Engineer: The target is antibiotic biosynthesis monooxygenase from Emticicia: MKIFLLLTGLLCFQQLAFSQNKVLEIVTIEIKEGTNKDFEDAITKAKAVISKAKGFISYEAKHCIEQENKYVFLIYWESVEAHMKGFRESDLYKEYRSFLAPFFKTPPVVQHFN

The starting antibody Fv, numbered sequentially along each chain, is: VH: QVQLLESGAELARPGASVKLSCKASGYTFTRYAMQWVRQRPGQGLEWIGAIFLPIRRTRYSQKFKGKATLTADTSSSTASMQLSSLASEDSAVYYCAREGMALDYWGQGTSVTVSS VL: DIQMTQSPSSLSASLGGKVTITCKANQDIYDELAWYQHKPGKGPRLLIYYASKLESGISSRFSGSGSGRDYSFSISNLEPEDAATYYCLQYAVLPYTFGGGTKLEIK

Predicted starting complex, target first:
Amino acid sequence: MKIFLLLTGLLCFQQLAFSQNKVLEIVTIEIKEGTNKDFEDAITKAKAVISKAKGFISYEAKHCIEQENKYVFLIYWESVEAHMKGFRESDLYKEYRSFLAPFFKTPPVVQHFN
Amino acid sequence: QVQLLESGAELARPGASVKLSCKASGYTFTRYAMQWVRQRPGQGLEWIGAIFLPIRRTRYSQKFKGKATLTADTSSSTASMQLSSLASEDSAVYYCAREGMALDYWGQGTSVTVSS
Amino acid sequence: DIQMTQSPSSLSASLGGKVTITCKANQDIYDELAWYQHKPGKGPRLLIYYASKLESGISSRFSGSGSGRDYSFSISNLEPEDAATYYCLQYAVLPYTFGGGTKLEIK
């Protein structure tokens, strides 16, 4: 009887289903020329602020290999509402923005993925 | 409660310099940017520049580079703007504003009059 | 630099009426737009931020909408104290830029 293998497969499916409910925010950023080091230092401080936000999960910043002044932020949230209502309307966002806004060359592009 | 108290009116001759101050209270001064905006008589609002206190950086509108110099004194929670080489077109009301959600708190304005 | 075109430059309206003011950016600003009320002798007052969010303590007679490049601001049930000049501001990227302003008179 192969009942044991079926139960194992069902438990894996339930764990995968629970792990798939978070939302990815991708922020595409172009920065002013010659500011990369200072921007990366500012990212470290900004990360400490956003990590206090309710519904925040994780944060990565990546530097584009082909375009020296281009970065992407990969930010996981429990929901779009946690980002757009919880964080973007909070005092934490005010501080977070103050670290980063001086570096923007163009308006950042913000998109959400599930 | 957030308050921004700007210095008093200035009368200046052409070619002089003036220093405007903006004393902040009711919030952690070093956690927010301070912005500066002017309004010439009969004109709209113009952005001058900002001091981003969390990273200790200044940014200026191209029009005001060399005209305005922004500083801050964290011990007194005071932001300042020096205007140099004053001319008649510099006559305006000058505002400081804190950046929170947009520019959320403003001073009452400082009138600068440049006359011969 | 982002240019903000605000319309109209002035308007008159009756008590209890409704007015709408528009701002158009020359590129996308991703809802980083605010609306201000400015009266002589006072600093501007923030009414709306993030295109549509009402600032704390501001009457719900004020509203904002729009996205991308095109934004609108409305005042319903006009009161005498609404006589002022109104400005939009884009704060998406430096230099921050204001619209040209709209002077509202109440008849």

Analyst: None of these binders has been made or tested; their structures and binding effects are all predictions.

Engineer: What does heavy phenylalanine 52 to tryptophan, in CDR-H2, do?

Analyst: Predicted binding is about the same, so phenylalanine stays. The larger ring still rests on target Pro102 and also reaches Ser98, while light Tyr50 picks up target Tyr93. These extra contacts bring no clear benefit.

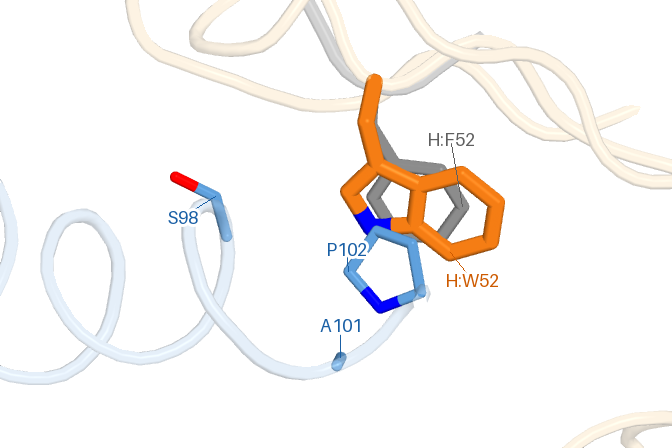
Heavy phenylalanine 52 to tryptophan, with the old side chain gray, the new one orange, and target Ser98, Ala101 and Pro102 blue. Each close-up shows one of several predicted models, with close polar atoms joined by dashes; a bond that most other predictions lack is treated as absent in the text.

Engineer: And heavy tyrosine 32 to phenylalanine with light tyrosine 50 to asparagine?

Analyst: The pair is neutral in silico and is not kept. In CDR-H1, either ring lies against target Lys94. In CDR-L2, asparagine gives up tyrosine's packing on target Met84 and Arg88 and its hydrogen bond to Arg88. The contacts don't explain why that is tolerated.

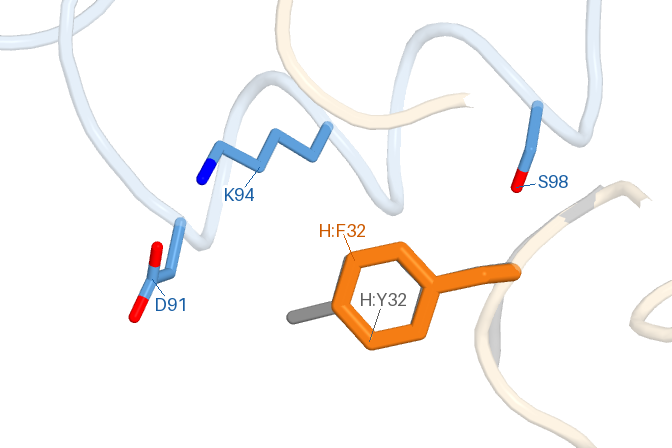
Heavy tyrosine 32 to phenylalanine, beside target Asp91, Lys94 and Ser98.

Engineer: What about heavy arginine 31 to lysine, in CDR-H1?

Analyst: That is a predicted gain, and it enters the working design. Arginine only grazes target Glu95 and Ser98, whereas lysine settles against Glu95, perhaps fitting better beside that acidic residue. Elsewhere, heavy Met101 reaches target Arg88, while hydrogen bonds from light Glu32 to target Tyr93 and light Tyr50 to target Arg88 disappear.

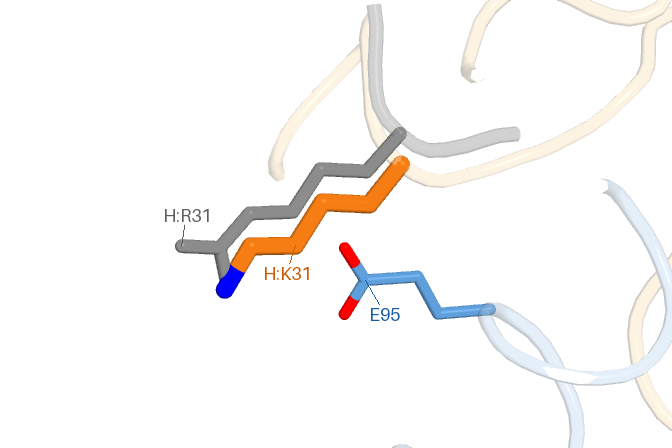
Heavy arginine 31 to lysine, beside target Glu95.

Engineer: How does light tyrosine 96 to glutamate fare?

Analyst: It shows a large predicted loss. This CDR-L3 tyrosine hydrogen-bonds to target Arg97. Glutamate might seem a natural partner for arginine, but it is shorter, and heavy Glu99 already pairs with that charge. The mutant cannot be placed reliably, so this explanation is tentative.

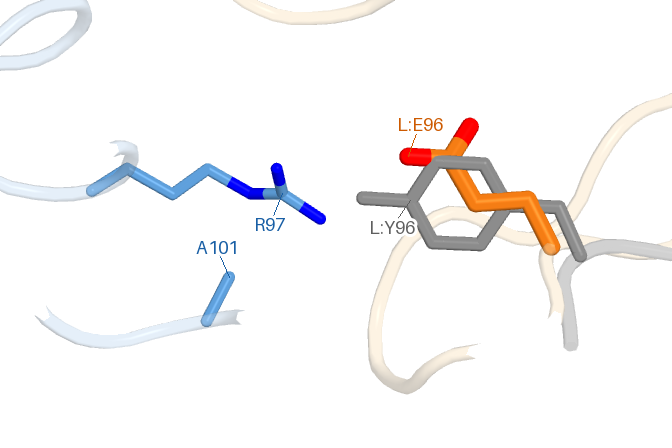
Light tyrosine 96 to glutamate, with target Arg97 and Ala101.

Engineer: And heavy phenylalanine 52 to tyrosine?

Analyst: It is predicted to boost binding and is carried forward. In this background both rings lie against target Ser98 and Pro102, and the mutant loses a contact between heavy Arg57 and target Phe103. The hydroxyl may suit a partly exposed site, but no new contact accounts for the gain.

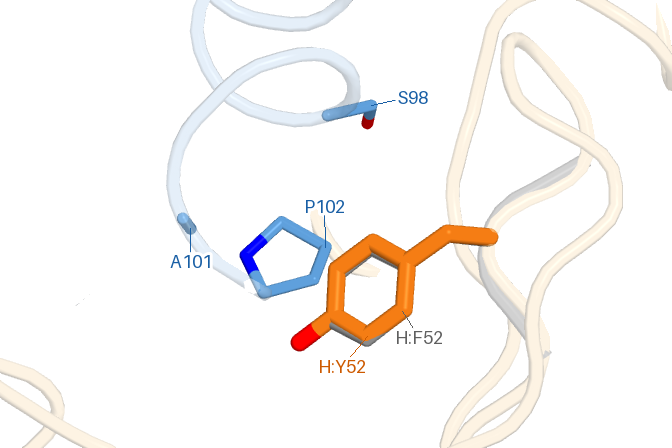
Heavy phenylalanine 52 to tyrosine, with target Ser98, Ala101 and Pro102.

Engineer: What comes of light tyrosine 50 to serine plus light valine 93 to methionine?

Analyst: This mutant falls far short of the working design in silico, and its binding geometry is uncertain. It removes the ring against target Met84 and Arg88, along with a compact CDR-L3 side chain nestled against the target loop from Phe104 to Pro107. Either mutation could be responsible.

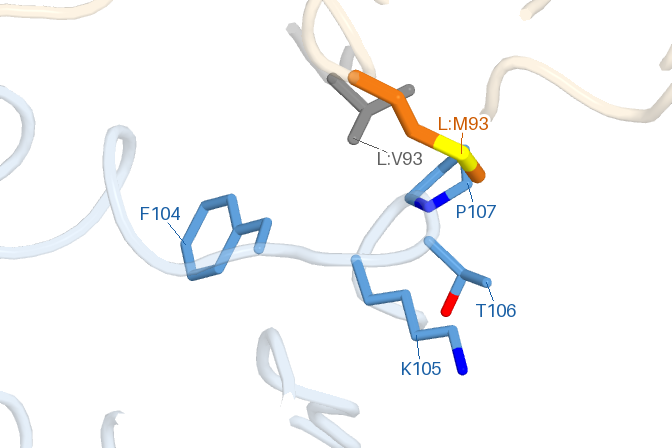
Light valine 93 to methionine, overlaid on the earlier design's pose, with target Phe104 through Pro107.

Engineer: How about light tyrosine 49 to glutamate with light tyrosine 50 to phenylalanine?

Analyst: Together they are predicted to diminish binding. Phenylalanine preserves the contacts with target Met84 and Arg88, but glutamate loses the framework tyrosine's faint touch on target Glu89. Light Lys53 gains packing there, while heavy Met101 loses target Arg88, Glu89 and Ser90. An acid near target Glu89 may be unfavorable, though the two effects aren't separated.

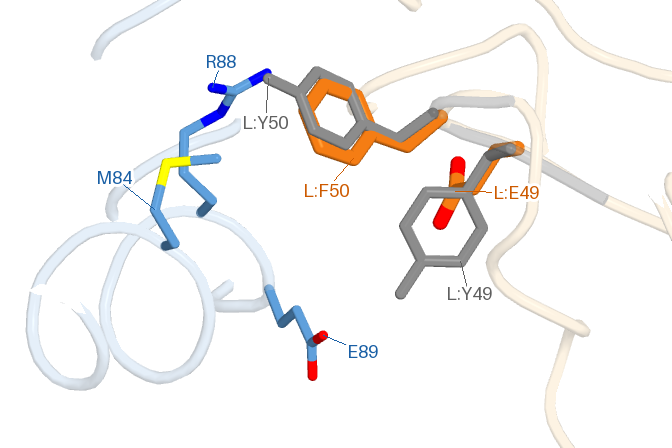
Light tyrosine 49 to glutamate and tyrosine 50 to phenylalanine, with target Met84, Arg88 and Glu89.

Engineer: And light aspartate 28 to phenylalanine with light valine 93 to asparagine?

Analyst: The predicted loss is large, with no dependable model of the complex. The CDR-L1 aspartate only brushes target Pro107, whereas the valine lies along target Phe104 to Pro107. Polar asparagine may suit that patch poorly, but the new phenylalanine could also contribute.

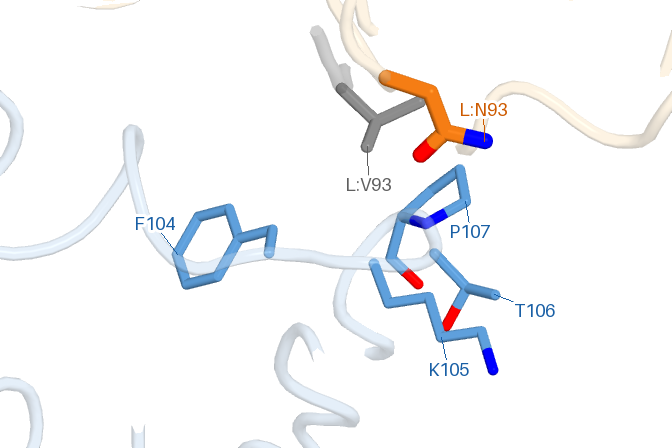
Light valine 93 to asparagine, overlaid on the earlier design's pose, with target Phe104 through Pro107.

Engineer: What about heavy glycine 100 to alanine with light glutamate 32 to aspartate?

Analyst: They are predicted to destabilize the complex severely, leaving the new contacts uncertain. The CDR-H3 glycine skims target Lys94, and the CDR-L1 glutamate forms a salt bridge with target Arg88. An added methyl could strain the loop, or the shorter acid could fail to reach its partner.

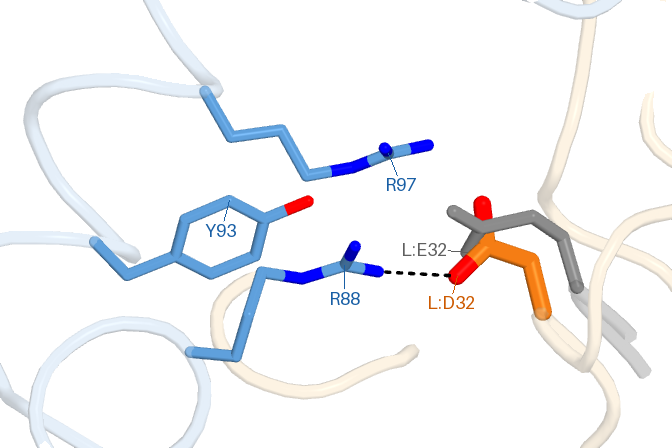
Light glutamate 32 to aspartate, with target Arg88, Tyr93 and Arg97.

Engineer: What does light tyrosine 30 to leucine do?

Analyst: It underperforms in silico. Both side chains reach from CDR-L1 to target Pro107 and Val109, so the contacts alone don't say why. Aromatic rings often stack well on proline, which leucine may be unable to match.

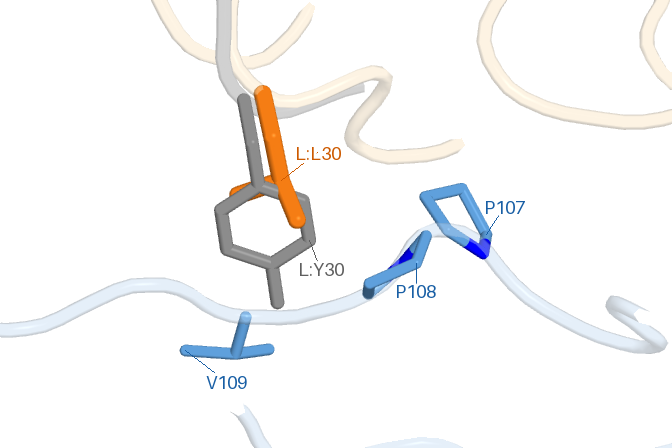
Light tyrosine 30 to leucine, with target Pro107, Pro108 and Val109.

Engineer: And light tyrosine 49 to leucine?

Analyst: That gives a predicted loss. The glancing contact with target Glu89 goes, light Lys53 packs there, and heavy Met101 loses target Arg88 and Ser90. The mutant carrying glutamate here shifts similarly, suggesting that this tyrosine helps position CDR-H3.

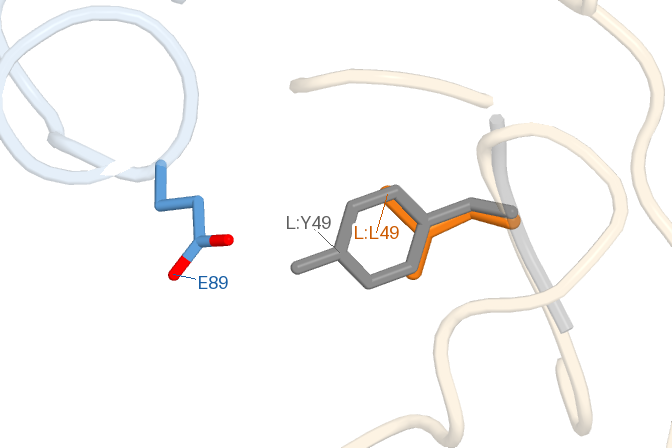
Light tyrosine 49 to leucine, beside target Glu89.

Engineer: How does heavy arginine 57 to phenylalanine, in CDR-H2, fare?

Analyst: It is predicted to diminish binding sharply. The salt bridge to target Asp38 gives way to ring contacts with Asp38 and Phe103. Although light Lys53 gains packing on target Glu89, heavy Pro54 loses target Ser98, and heavy Ile55 loses target Phe99 and Pro102. The rigid ring may dislodge its neighbors.

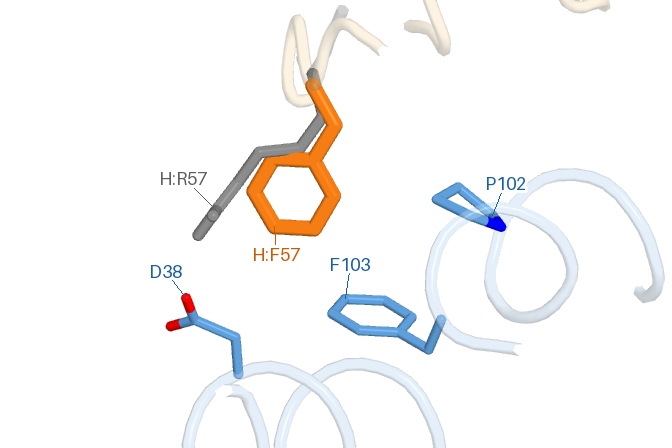
Heavy arginine 57 to phenylalanine, with target Asp38, Pro102 and Phe103.

Engineer: And heavy arginine 57 to isoleucine?

Analyst: This one is predicted to stabilize the complex and joins the working design. Isoleucine also gives up the salt bridge to target Asp38, but it meets target Phe103 without costing its neighbors any contacts. The bridge therefore looks dispensable, and a smaller hydrophobic side chain seems to fit where the ring does not.

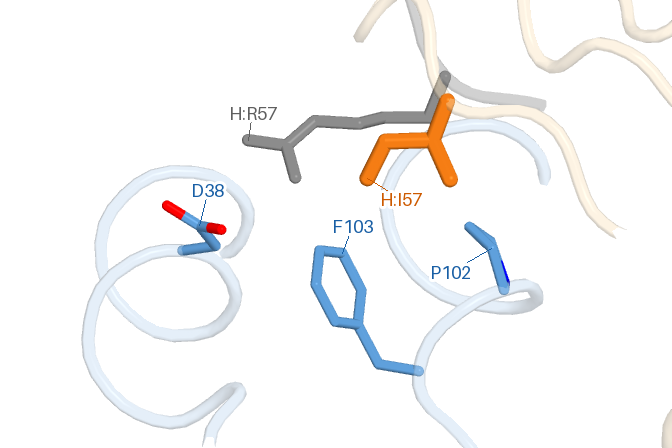
Heavy arginine 57 to isoleucine, with target Asp38, Pro102 and Phe103.

Engineer: What about light lysine 53 to histidine, in CDR-L2?

Analyst: A predicted loss follows. The salt bridge with target Glu89 becomes a hydrogen bond. Histidine is mostly uncharged at neutral pH, so it probably complements the acid less well.

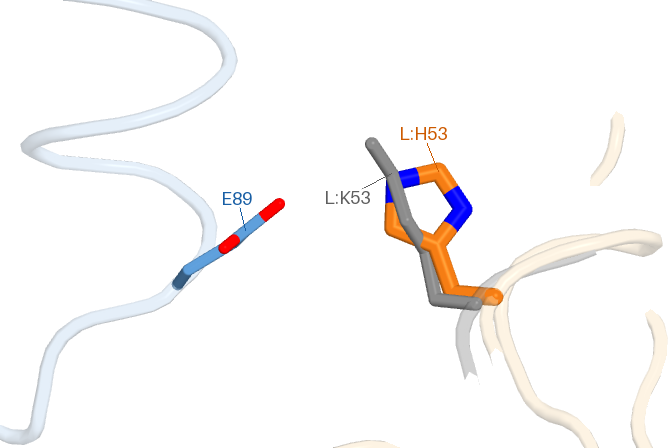
Light lysine 53 to histidine, beside target Glu89.

Engineer: And heavy tyrosine 52 to methionine?

Analyst: It underperforms by a wide margin in silico. Methionine keeps target Pro102 but loses Ser98, while heavy Pro54 and Ile55 lose target Ser98 and Phe103, respectively. A new hydrogen bond from heavy Tyr32 to target Asp91 and contact between heavy Ile57 and target Pro102 don't compensate. Since all three aromatics are tolerated here, a ring may brace CDR-H2.

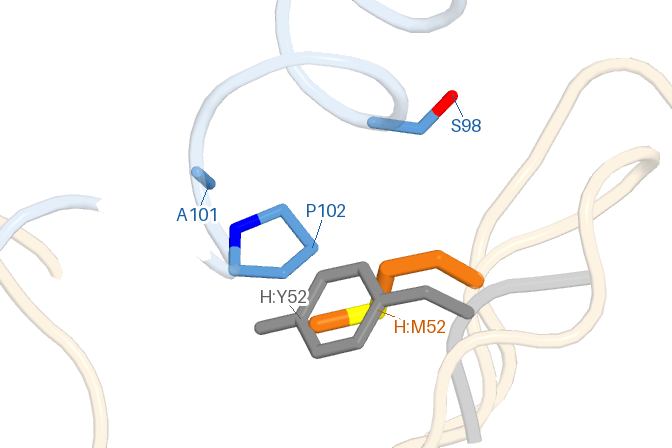
Heavy tyrosine 52 to methionine, with target Ser98, Ala101 and Pro102.

Engineer: What comes of heavy methionine 101 to isoleucine with heavy alanine 102 to glycine, in CDR-H3?

Analyst: The pair outperforms the working design in silico, and both are kept. Isoleucine retains target Glu89, Tyr93 and Lys94 but releases Arg88 and Ser90; neither residue at heavy 102 makes a lasting target contact. Heavy Tyr52 gains target Ala101, and light Tyr50 trades target Met84 for hydrogen bonds to Arg88's backbone and side chain. The loop may seat better, though neither mutation alone can be credited.

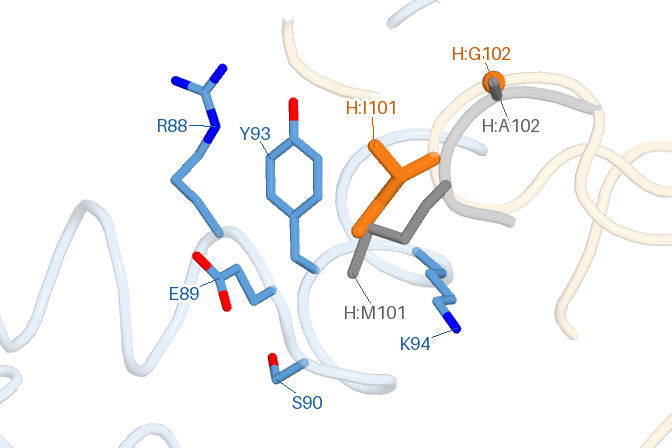
Heavy methionine 101 to isoleucine and alanine 102 to glycine, with target Arg88, Glu89, Ser90, Tyr93 and Lys94.

Engineer: And light tyrosine 50 to tryptophan?

Analyst: Predicted binding is essentially unchanged, so tyrosine stays. Tryptophan keeps the packing and backbone hydrogen bond at target Arg88, loses the side-chain bond, and adds target Tyr93. Light Glu32 switches its salt bridge from target Arg88 to Arg97, and light Lys53 packs against target Glu89. These exchanges may cancel out.

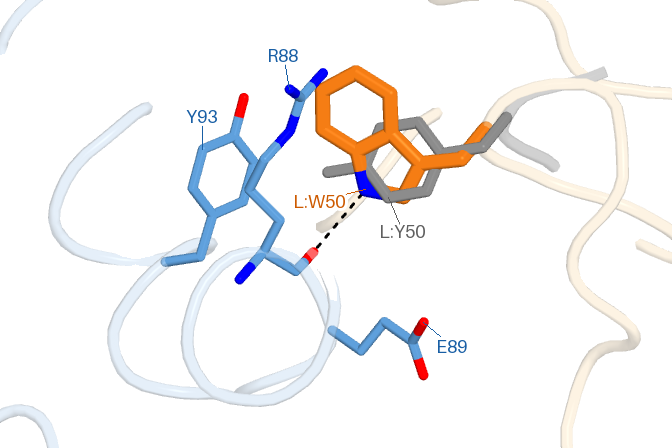
Light tyrosine 50 to tryptophan, with target Arg88, Glu89 and Tyr93.

Engineer: Which design is best overall?

Analyst: The one carrying heavy Lys31, Tyr52, Ile57, Ile101 and Gly102 with the original light chain. It shows a large predicted gain over the start, with a confidently modelled interface: VH: QVQLLESGAELARPGASVKLSCKASGYTFTKYAMQWVRQRPGQGLEWIGAIYLPIRITRYSQKFKGKATLTADTSSSTASMQLSSLASEDSAVYYCAREGIGLDYWGQGTSVTVSS VL: DIQMTQSPSSLSASLGGKVTITCKANQDIYDELAWYQHKPGKGPRLLIYYASKLESGISSRFSGSGSGRDYSFSISNLEPEDAATYYCLQYAVLPYTFGGGTKLEIK

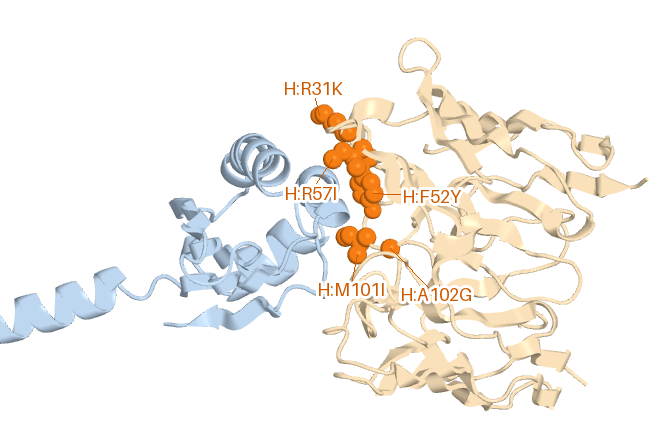
The whole final complex, with the target pale blue, the binder pale orange, and side chains that differ from the start as orange spheres.

Engineer: So what does this target want from a binder?

Analyst: The predictions favor hydrophobic cover for the target's Ser98 to Phe103 stretch: an aromatic at heavy 52, preferably tyrosine, alongside heavy Pro54, Ile55 and Ile57. On the target loop around Pro107, they favor a ring at light 30 and, judging only from paired mutations, compact valine at light 93. Heavy Ile101, together with Gly102, suits the patch around target Tyr93.

Charged target residues are modelled with complementary partners: Glu95 with heavy Lys31, Glu89 with light Lys53, Arg88 with light Glu32, Lys94 with heavy Asp104, and Arg97 with heavy Glu99 and light Tyr96. Light 50 appears more forgiving. The predictions disfavor losing the rings at heavy 52 or light 30, 49 and 96, weakening the charge at light 53, and placing phenylalanine at heavy 57.